The target was a BadM/Rrf2 family transcriptional regulator.

Target sequence: MRLTVQTDYALRILMALAACHPEHLSVSAMAERFNVSGNHLMKTAQTLIRNGFAVAVRGRGGGIRLARPASDIVVADVVRAVEPDFAIVECFQRAGCCFLPGCRLKSLLAEARSSFLATLAGETLEGLVAGSKVPLPGDSRSAAE

Starting antibody Fv, numbered sequentially along each chain: VH: QVQLQESGPGLVKPSETLSLTCTVSGFDLFLAFIHWVRQAPGKGLEWLGVINFDSKTYYNTPFTSRLTISVDTSKNQFSLKLSSVTAADTAVYYCARLFLGTFDHWGQGTLVTVSS VL: EIVLTQSPDFQSVTPKEKVTITCRASQSVGKSLHWYQQKPDQSPKLLIKHASELESGIPSRFSGSGSGTDFTLTINSLEAEDAATYYCQQYYTRPYTFGQGTKLEIK

Folding the sequences together gives this model.
């Protein structure tokens, strides 16, 4: 099982927007600072706007900002919006994928998926950003990764 | 620990430029913004402006022609310059961090007096 | 720009009384409003964020309520150390603005 890179981009965008809320950030500037593709980050930003997590800011320079307070954004909702096909195995996607009625493997993986989502449902974007450590100024150790 | 400290001359002559520095530590400048707020003696708080990590500035309307805010990320220093000062610019000047929608940390403030 | 008008400007109160301070915005700010406390010769200190959320380390006798244009700060059992000036601040849009302040004194 693997979350898409879109989930990583979505959370990075939202964490940056939350930290500076209500200020806005340009997608190109975030892409440069994150060292990621501007096209991929723009597509993710558009998904966040479409799902009501961010709004576009019109005018000179443009950009996006949070659509609502970081305390109102549940991390699980972001993952669901970006990962619409969150099936762990093919049998979650199709009926009859398992050969046996009552497949214990399918039920076990459904429990694991539910536990994963329940953990994320317990966290808001505000809590995620507030819990993040801030590196000391001039400390190059954080840049080595 | 998040720390902010304002510094600069306490006395500035009329018509000259007020110049202040805010030295910051304990947080990543990319994720947080430094704002400037002032308070004239016995008066309320007045927001002056901000610089974002994209080097864009936003100034309160009365100050757009006189105010310059800048950052030197290599020194973790924010600077404020206010030109053509008058006695009305006498105030305590604060730098404050905006984080998660709040001014959660403030410097101690520095009094600047505009006098002959 | 959004004007914040506090009421009252000044109030002299007895310890253990309930104190109510109001802040009215000239246009809706949703819940994008904070309350600060400032004691003489000190920096402002955040009390209430997002209209009603108590900041960590602030005594539970402080509370905030409201949305849109009308907001209230309440101190349910005033302590002597609560003598200060209180400011509301909106962060809905630039320029960010503060109320004119409410000074509380203890009798």
């Amino acid at each position: 099982m693997r979350l898409t890179v879109q989930t990583d981009y979505a959370l990075r965008i939202l964490m940056a927007l939350a930290a500076c809320h209500p200020e806005h950030l340009s997608v190109s500037a975030m892409a440069e600072r994150f060292n990621v593709s501007g096209n991929h980050l723009m597509k993710t930003a558009q998904t966040l706007i479409r799902n009501g997590f961010a709004v576009a800011v019109r005018g000179r320079g443009g950009g996006i900002r949070l659509a609502r307070p970081a305390s109102d954004i549940v991390v699980a909702d972001v993952v669901r919006a970006v990962e619409p096909d969150f099936a762990i195995v093919e049998c979650f996607q199709r009926a009859g994928c398992c050969f046996l009625p009552g497949c214990r493997l399918k039920s076990l993986l459904a429990e694991a998926r539910s536990s994963f989502l329940a953990t994320l449902a317990g966290e808001t974007l505000e809590g995620l950003v507030a819990g993040s450590k801030v590196p000391l100024p001039g400390d190059s150790r954080s840049a080595a990764e | 620990q998040v720390q902010l400290q304002e510094s600069g001359p306490g006395l500035v002559k009329p018509s000259e430029t007020l110049s202040l520095t805010c030295t910051v530590s304990g947080f990543d400048l990319f994720l947080a913004f430094i704002h400037w707020v002032r308070q004239a003696p016995g008066k309320g708080l007045e927001w002056l402006g901000v610089i974002n990590f994209d080097s864009k500035t936003y100034y309160n309307t009365p100050f757009t022609s006189r105010l310059t805010i800048s950052v030197d990320t290599s020194k973790n220093q924010f600077s404020l310059k206010l030109s053509s000062v008058t006695a009305a610019d006498t105030a305590v000047y604060y730098c404050a961090r905006l984080f998660l929608g709040t001014f959660d940390h403030w410097g101690q403030g520095t009094l600047v007096t505009v006098s002959s | 720009e959004i004007v914040l008008t506090q009421s009252p400007d000044f109030q002299s109160v007895t310890p253990k009384e309930k104190v109510t301070i109001t802040c009215r915005a000239s246009q809706s700010v949703g819940k994008s409003l904070h309350w600060y406390q400032q004691k003489p010769d000190q920096s402002p200190k955040l009390l209430i964020k997002h209209a009603s959320e108590l900041e960590s380390g602030i005594p539970s006798r402080f509370s905030g309520s409201g949305s849109g244009t009308d907001f209230t700060l309440t101190i349910n059992s005033l302590e002597a150390e609560d003598a200060a000036t209180y400011y509301c601040q909106q962060y809905y849009t630039r320029p960010y603005t503060f109320g004119q302040g409410t000074k509380l004194e203890i009798k």

Every structure and binding effect here was computed rather than measured.

## Design 1

We began with VH D54T and L100I. D54, in CDR-H2, grazed target S26. L100, in CDR-H3, lay against target A18, V129 and A130 and shared a backbone hydrogen bond with A19.

With these swaps applied, predicted binding was reduced. No reliable pose emerged to explain why, and the starting design remained our template.

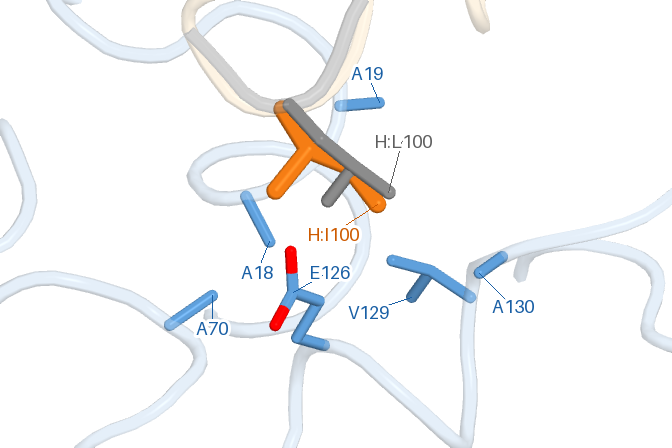
VH L100I near target A18, A19, V129 and A130, with the old side chain gray, the new one orange and target residues blue. Only one of the repeated predictions is pictured each time, with dashes for its possible hydrogen bonds; only those that persist from model to model count as bonds in the text.

## Design 2

Next came VH F27Y, D28T, F33M and H35A, all in CDR-H1. F27 and D28 had no lasting contacts, F33 rested on target C20 and L25, and H35 brushed target E23.

These swaps, we noted, weakened predicted affinity. The pose was too uncertain to single out a cause.

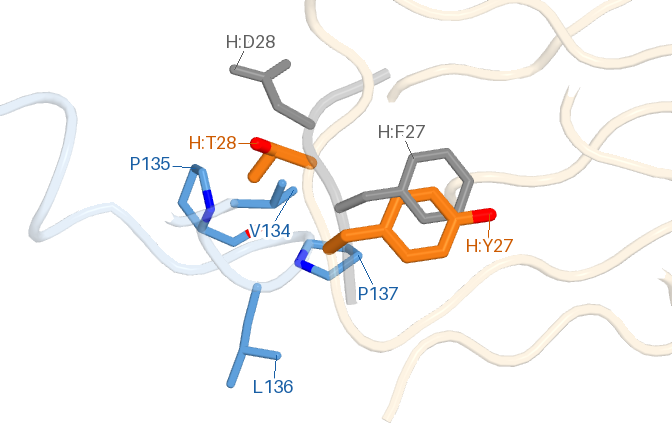
VH D28T and F27Y, laid onto the template's pose, near target V134, P135, L136 and P137.

## Design 3

VH G101R and VL Y91L changed both CDR3 loops. G101 had made a backbone hydrogen bond with target H21, while Y91 leaned on target P22.

Modelled binding after these swaps deteriorated, with no dependable pose. Arginine may have crowded a tight turn, or the proline may have needed an aromatic partner.

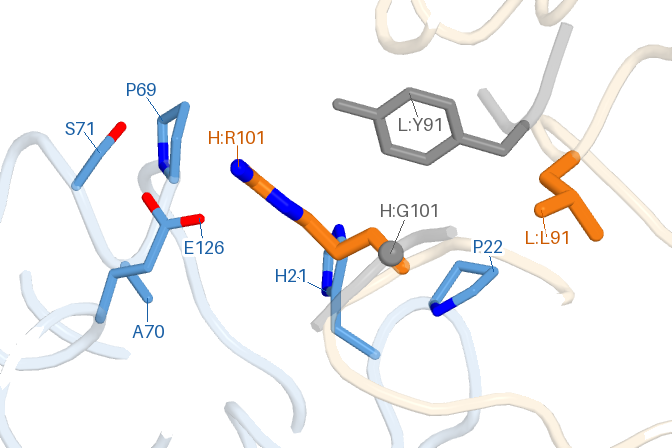
VH G101R and VL Y91L around target H21 and P22.

## Design 4

Then we had VH F30E and K56Y. F30, in CDR-H1, had lain along target R33, and K56, in CDR-H2, just reached target R60 and G61.

With these swapped in, the antibody ended up a weaker predicted binder, and its placement was unclear. Glutamate can pair with arginine, but perhaps the lost ring mattered more.

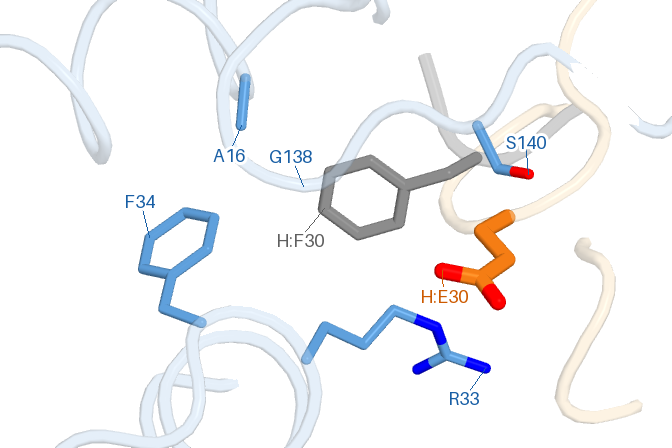
VH F30E beside target A16, R33 and F34.

## Design 5

VH F53I and D54R altered neighbors in CDR-H2. F53 had covered target L25 and A29, while D54 skimmed target S26.

This variant was predicted to engage the target less strongly than the template did. Without a trustworthy pose, the reason stayed open.

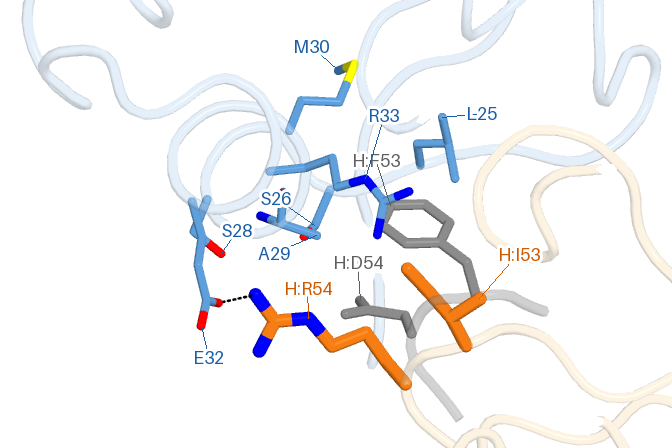
VH D54R and F53I near target L25, S26 and A29.

## Design 6

We turned to VH L31W and D54E. L31, in CDR-H1, had touched target A16, and D54 sat just within reach of target S26.

With the pair applied, computed binding was enhanced, and this became the template. W31 spread across target A16, R33, F34 and L136, and E54 hydrogen-bonded to S26. The broad indole probably filled a largely hydrophobic patch while the longer acid reached the serine, though we could not separate their contributions.

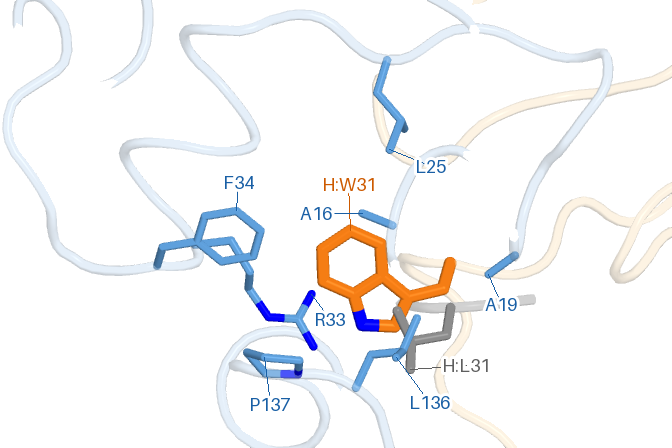
VH L31W among target A16, R33, F34 and L136.

## Design 7

VH F30Y came with VH L98V. By now F30 contacted target A29, M30 and R33, and L98, in CDR-H3, sat against target P22.

We noted that the pair sharply weakened predicted affinity, leaving no credible pose. A poorly accommodated hydroxyl or a shortened hydrophobic contact could have been responsible.

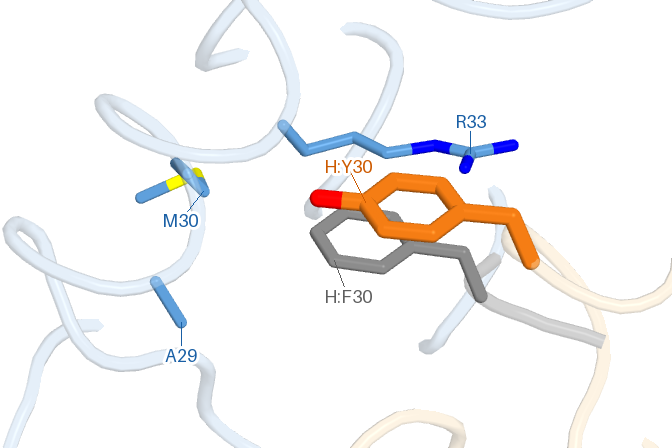
VH F30Y beside target A29, M30 and R33.

## Design 8

Here the swaps were VH F33L, E54R, K56P and L98I. On the target, F33 had met C20, E23 and L25, E54 had hydrogen-bonded to S26, K56 had grazed G61, and L98 had touched P22.

Predicted binding deteriorated greatly. No pose was convincing, so charge reversal and a proline-distorted loop remained only possible explanations.

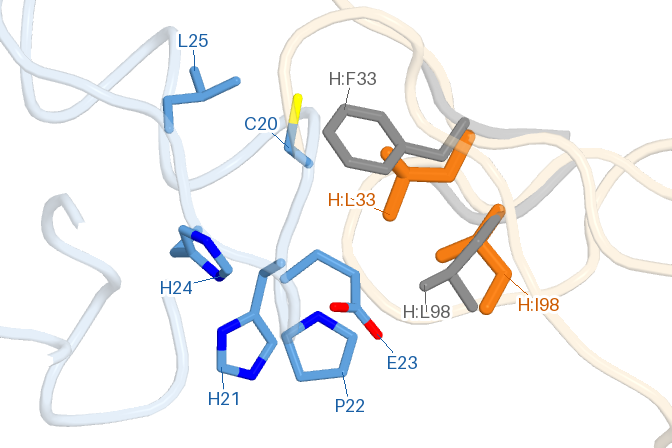
VH F33L and L98I along target C20 through L25.

## Design 9

Next were VH F33W and VL E53T. F33 had rested on target C20, E23 and L25. E53, in CDR-L2, had hydrogen-bonded to target S71 but sat near another acid, target E126.

Once these were swapped in, we had a stronger predicted binder and a new template. W33 lay against target C20, E23 and H24 and hydrogen-bonded to the H24 backbone, while T53 made no persistent contact. Tryptophan's ring NH, relief of charge repulsion, or both plausibly helped.

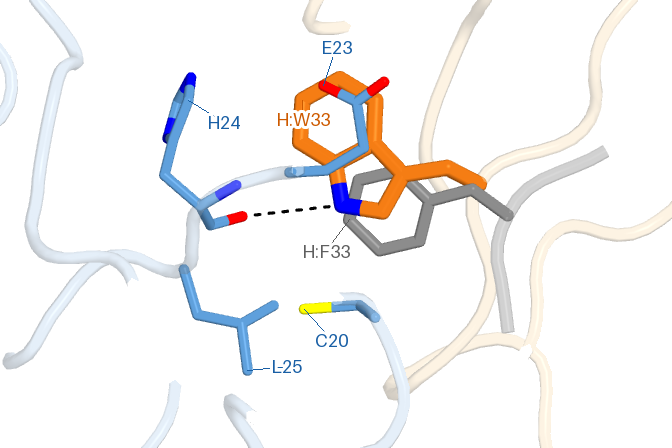
VH F33W with target C20, E23, H24 and L25.

## Design 10

VH S55G and K56D took us back to CDR-H2. S55 had no regular partner, whereas K56 now touched target H24 and hydrogen-bonded to the backbone of target R60.

This variant engaged the target less strongly than the template, by prediction. Neither new residue held a contact, and VH Y58 lost its hydrogen bond to target H24, suggesting that the loop's grip had loosened.

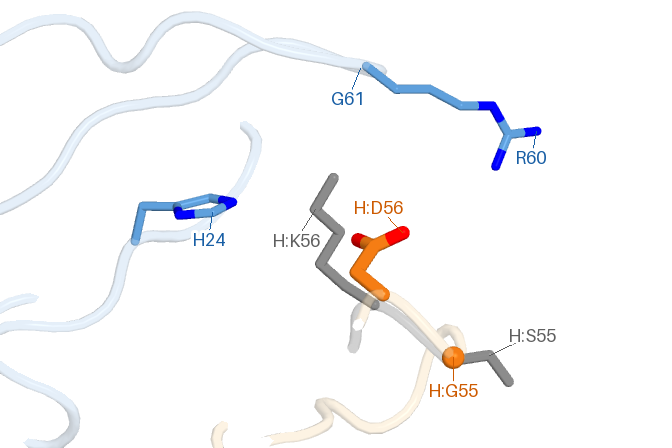
VH K56D and S55G near target H24, R60 and G61.

## Design 11

VH W31L, W33F and E54D restored starting residues, alongside VH F99Y. W31 had contacted target A16, L25, F34 and L136, and W33 target C20, E23 and H24. E54 now only brushed target S26 and A29, while F99 lay on target A19 and V129.

With these applied, expected binding was reduced. L31 kept only target L136, F33 lacked the backbone hydrogen bond, D54 disengaged, and Y99 kept only target A19. VH K56 also lost its bond to target R60, and VL K49 its salt bridge to target E126. This fit a role for the tryptophans without isolating it.

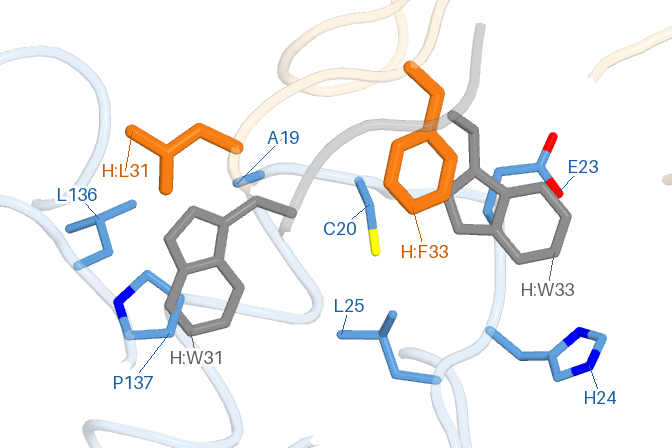
VH W31L and W33F near target C20, H24, L25 and L136.

## Design 12

Then came VH Y58N and F99L. Y58, in CDR-H2, had hydrogen-bonded to target H24, and F99, in CDR-H3, had spanned target A19 and V129.

Swapping these in left a much weaker predicted binder. N58 lost contact, and L99 retained only target A19. VH F30 and W31 rearranged their contacts, and VH W33 left target C20. The smaller side chains probably could not reach as far.

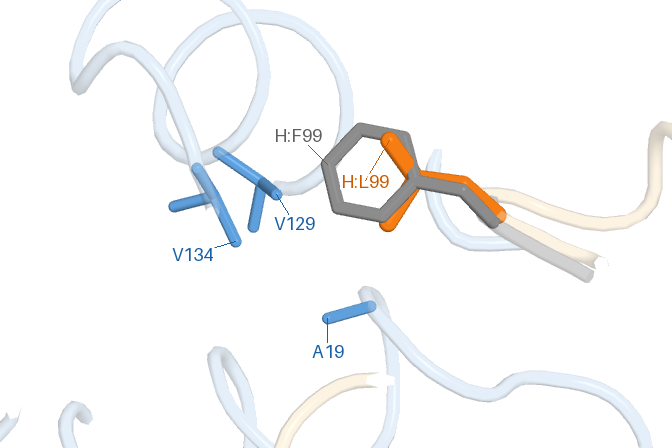
VH F99L beside target A19, V129 and V134.

## Design 13

This design combined VH F30W, K56D and T102G with VL R94K. F30 had touched target R33, and K56 target H24 and R60. T102 had no stable contact, and R94 formed a salt bridge with target E23.

The variant was predicted to engage the target more strongly than the template, and replaced it. W30 covered target A16, M30, R33 and F34, while VH W31 gave up target A16 and F34 and gained A19. K94 kept the salt bridge, and D56 hydrogen-bonded to target H24 as VH Y58 let go. Broader aromatic packing seemed a likely contributor. K56D had also appeared in the weaker design 10, so its effect may have depended on its neighbors.

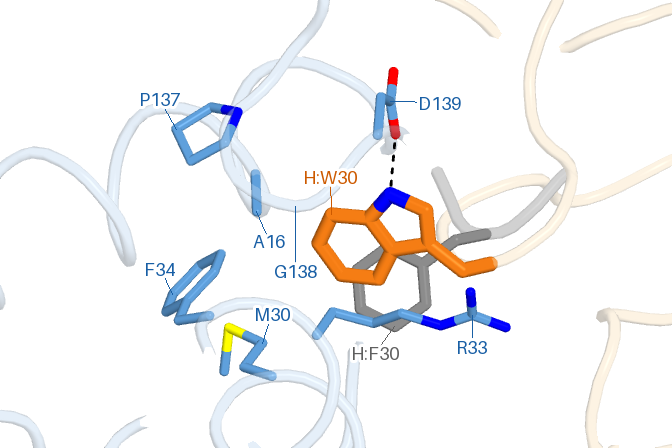
VH F30W among target A16, M30, R33 and F34.

## Design 14

We moved to VH H35Y and L100V. H35 had lightly touched target E23. L100 had nestled among target A18, E126, V129 and A130, its backbone bonded to A19.

These swaps, we noted, lowered computed affinity. Y35 gained packing and a hydrogen bond with target E23, while V100 kept the backbone bond but lost target A18 and A130. That loss may have outweighed the gain, consistent with design 1, which also put a beta-branched residue here.

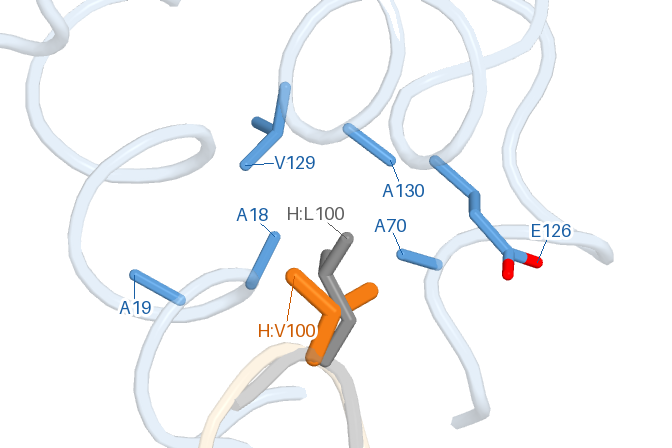
VH L100V near target A18, A19, E126, V129 and A130.

## Design 15

VH G26K, W33P and F53I came with VL Y96L. G26 had skimmed target R141 and E145, W33 had held target C20, E23 and H24, and F53 had touched target A29. Y96 had hydrogen-bonded to target E23.

Modelled binding after these swaps deteriorated severely. K26 and I53 made no lasting contacts, P33 kept only target C20, and L96 touched target P22 instead. Losing aromatic surface and hydrogen bonds together probably cost more than new contacts between VL H50 and target S71 could repay.

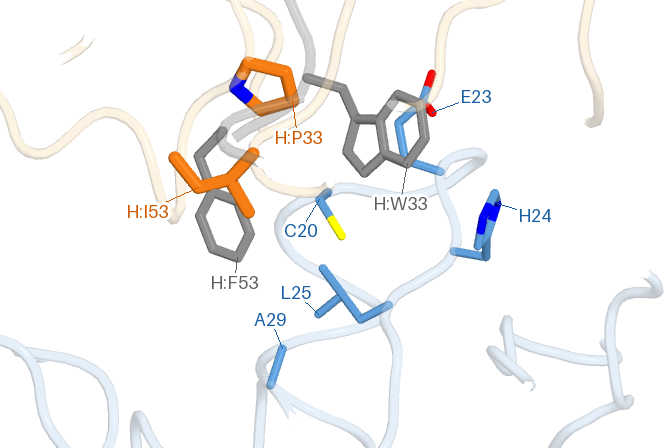
VH W33P and F53I near target C20, E23, H24 and A29.

## What the predictions favored

Design 13 was best overall, predicted to bind far better than the start, with moderate confidence in its interface. It carried VH F30W, L31W, F33W, D54E, K56D and T102G, plus VL E53T and R94K.

Its sequence: VH: QVQLQESGPGLVKPSETLSLTCTVSGFDLWWAWIHWVRQAPGKGLEWLGVINFESDTYYNTPFTSRLTISVDTSKNQFSLKLSSVTAADTAVYYCARLFLGGFDHWGQGTLVTVSS VL: EIVLTQSPDFQSVTPKEKVTITCRASQSVGKSLHWYQQKPDQSPKLLIKHASTLESGIPSRFSGSGSGTDFTLTINSLEAEDAATYYCQQYYTKPYTFGQGTKLEIK

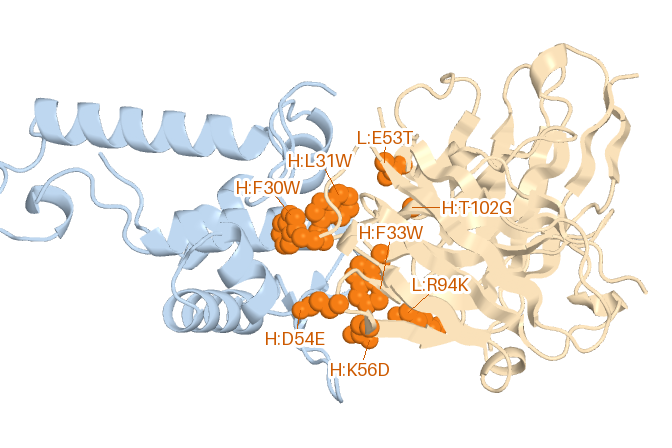
The final complex, with the target pale blue, the binder pale orange and side chains that differ from the start as orange spheres.

So what did this target want? The predictions favored tryptophans at VH 30 and 31, over target A16, L25, M30, F34 and L136, and at VH 33, bonded to the target's H24 backbone. They favored keeping hydrophobic VH L98, F99 and L100 against target P22, A19 and V129, with backbone hydrogen bonds from VH L100 and G101.

Around that core, they favored aromatic VH F53 and VL Y91, hydrogen-bonding side chains at VH 54 and 56, and a positive VL 94 with VL Y96 facing target E23. Near target E126, they favored VL K49 with a neutral VL 53.

Because swaps always came in groups, the warnings stayed tentative. The predictions disfavored shrinking the contacting aromatics, placing arginine at VH 54 or 101, and putting beta-branched residues at VH 98 or 100.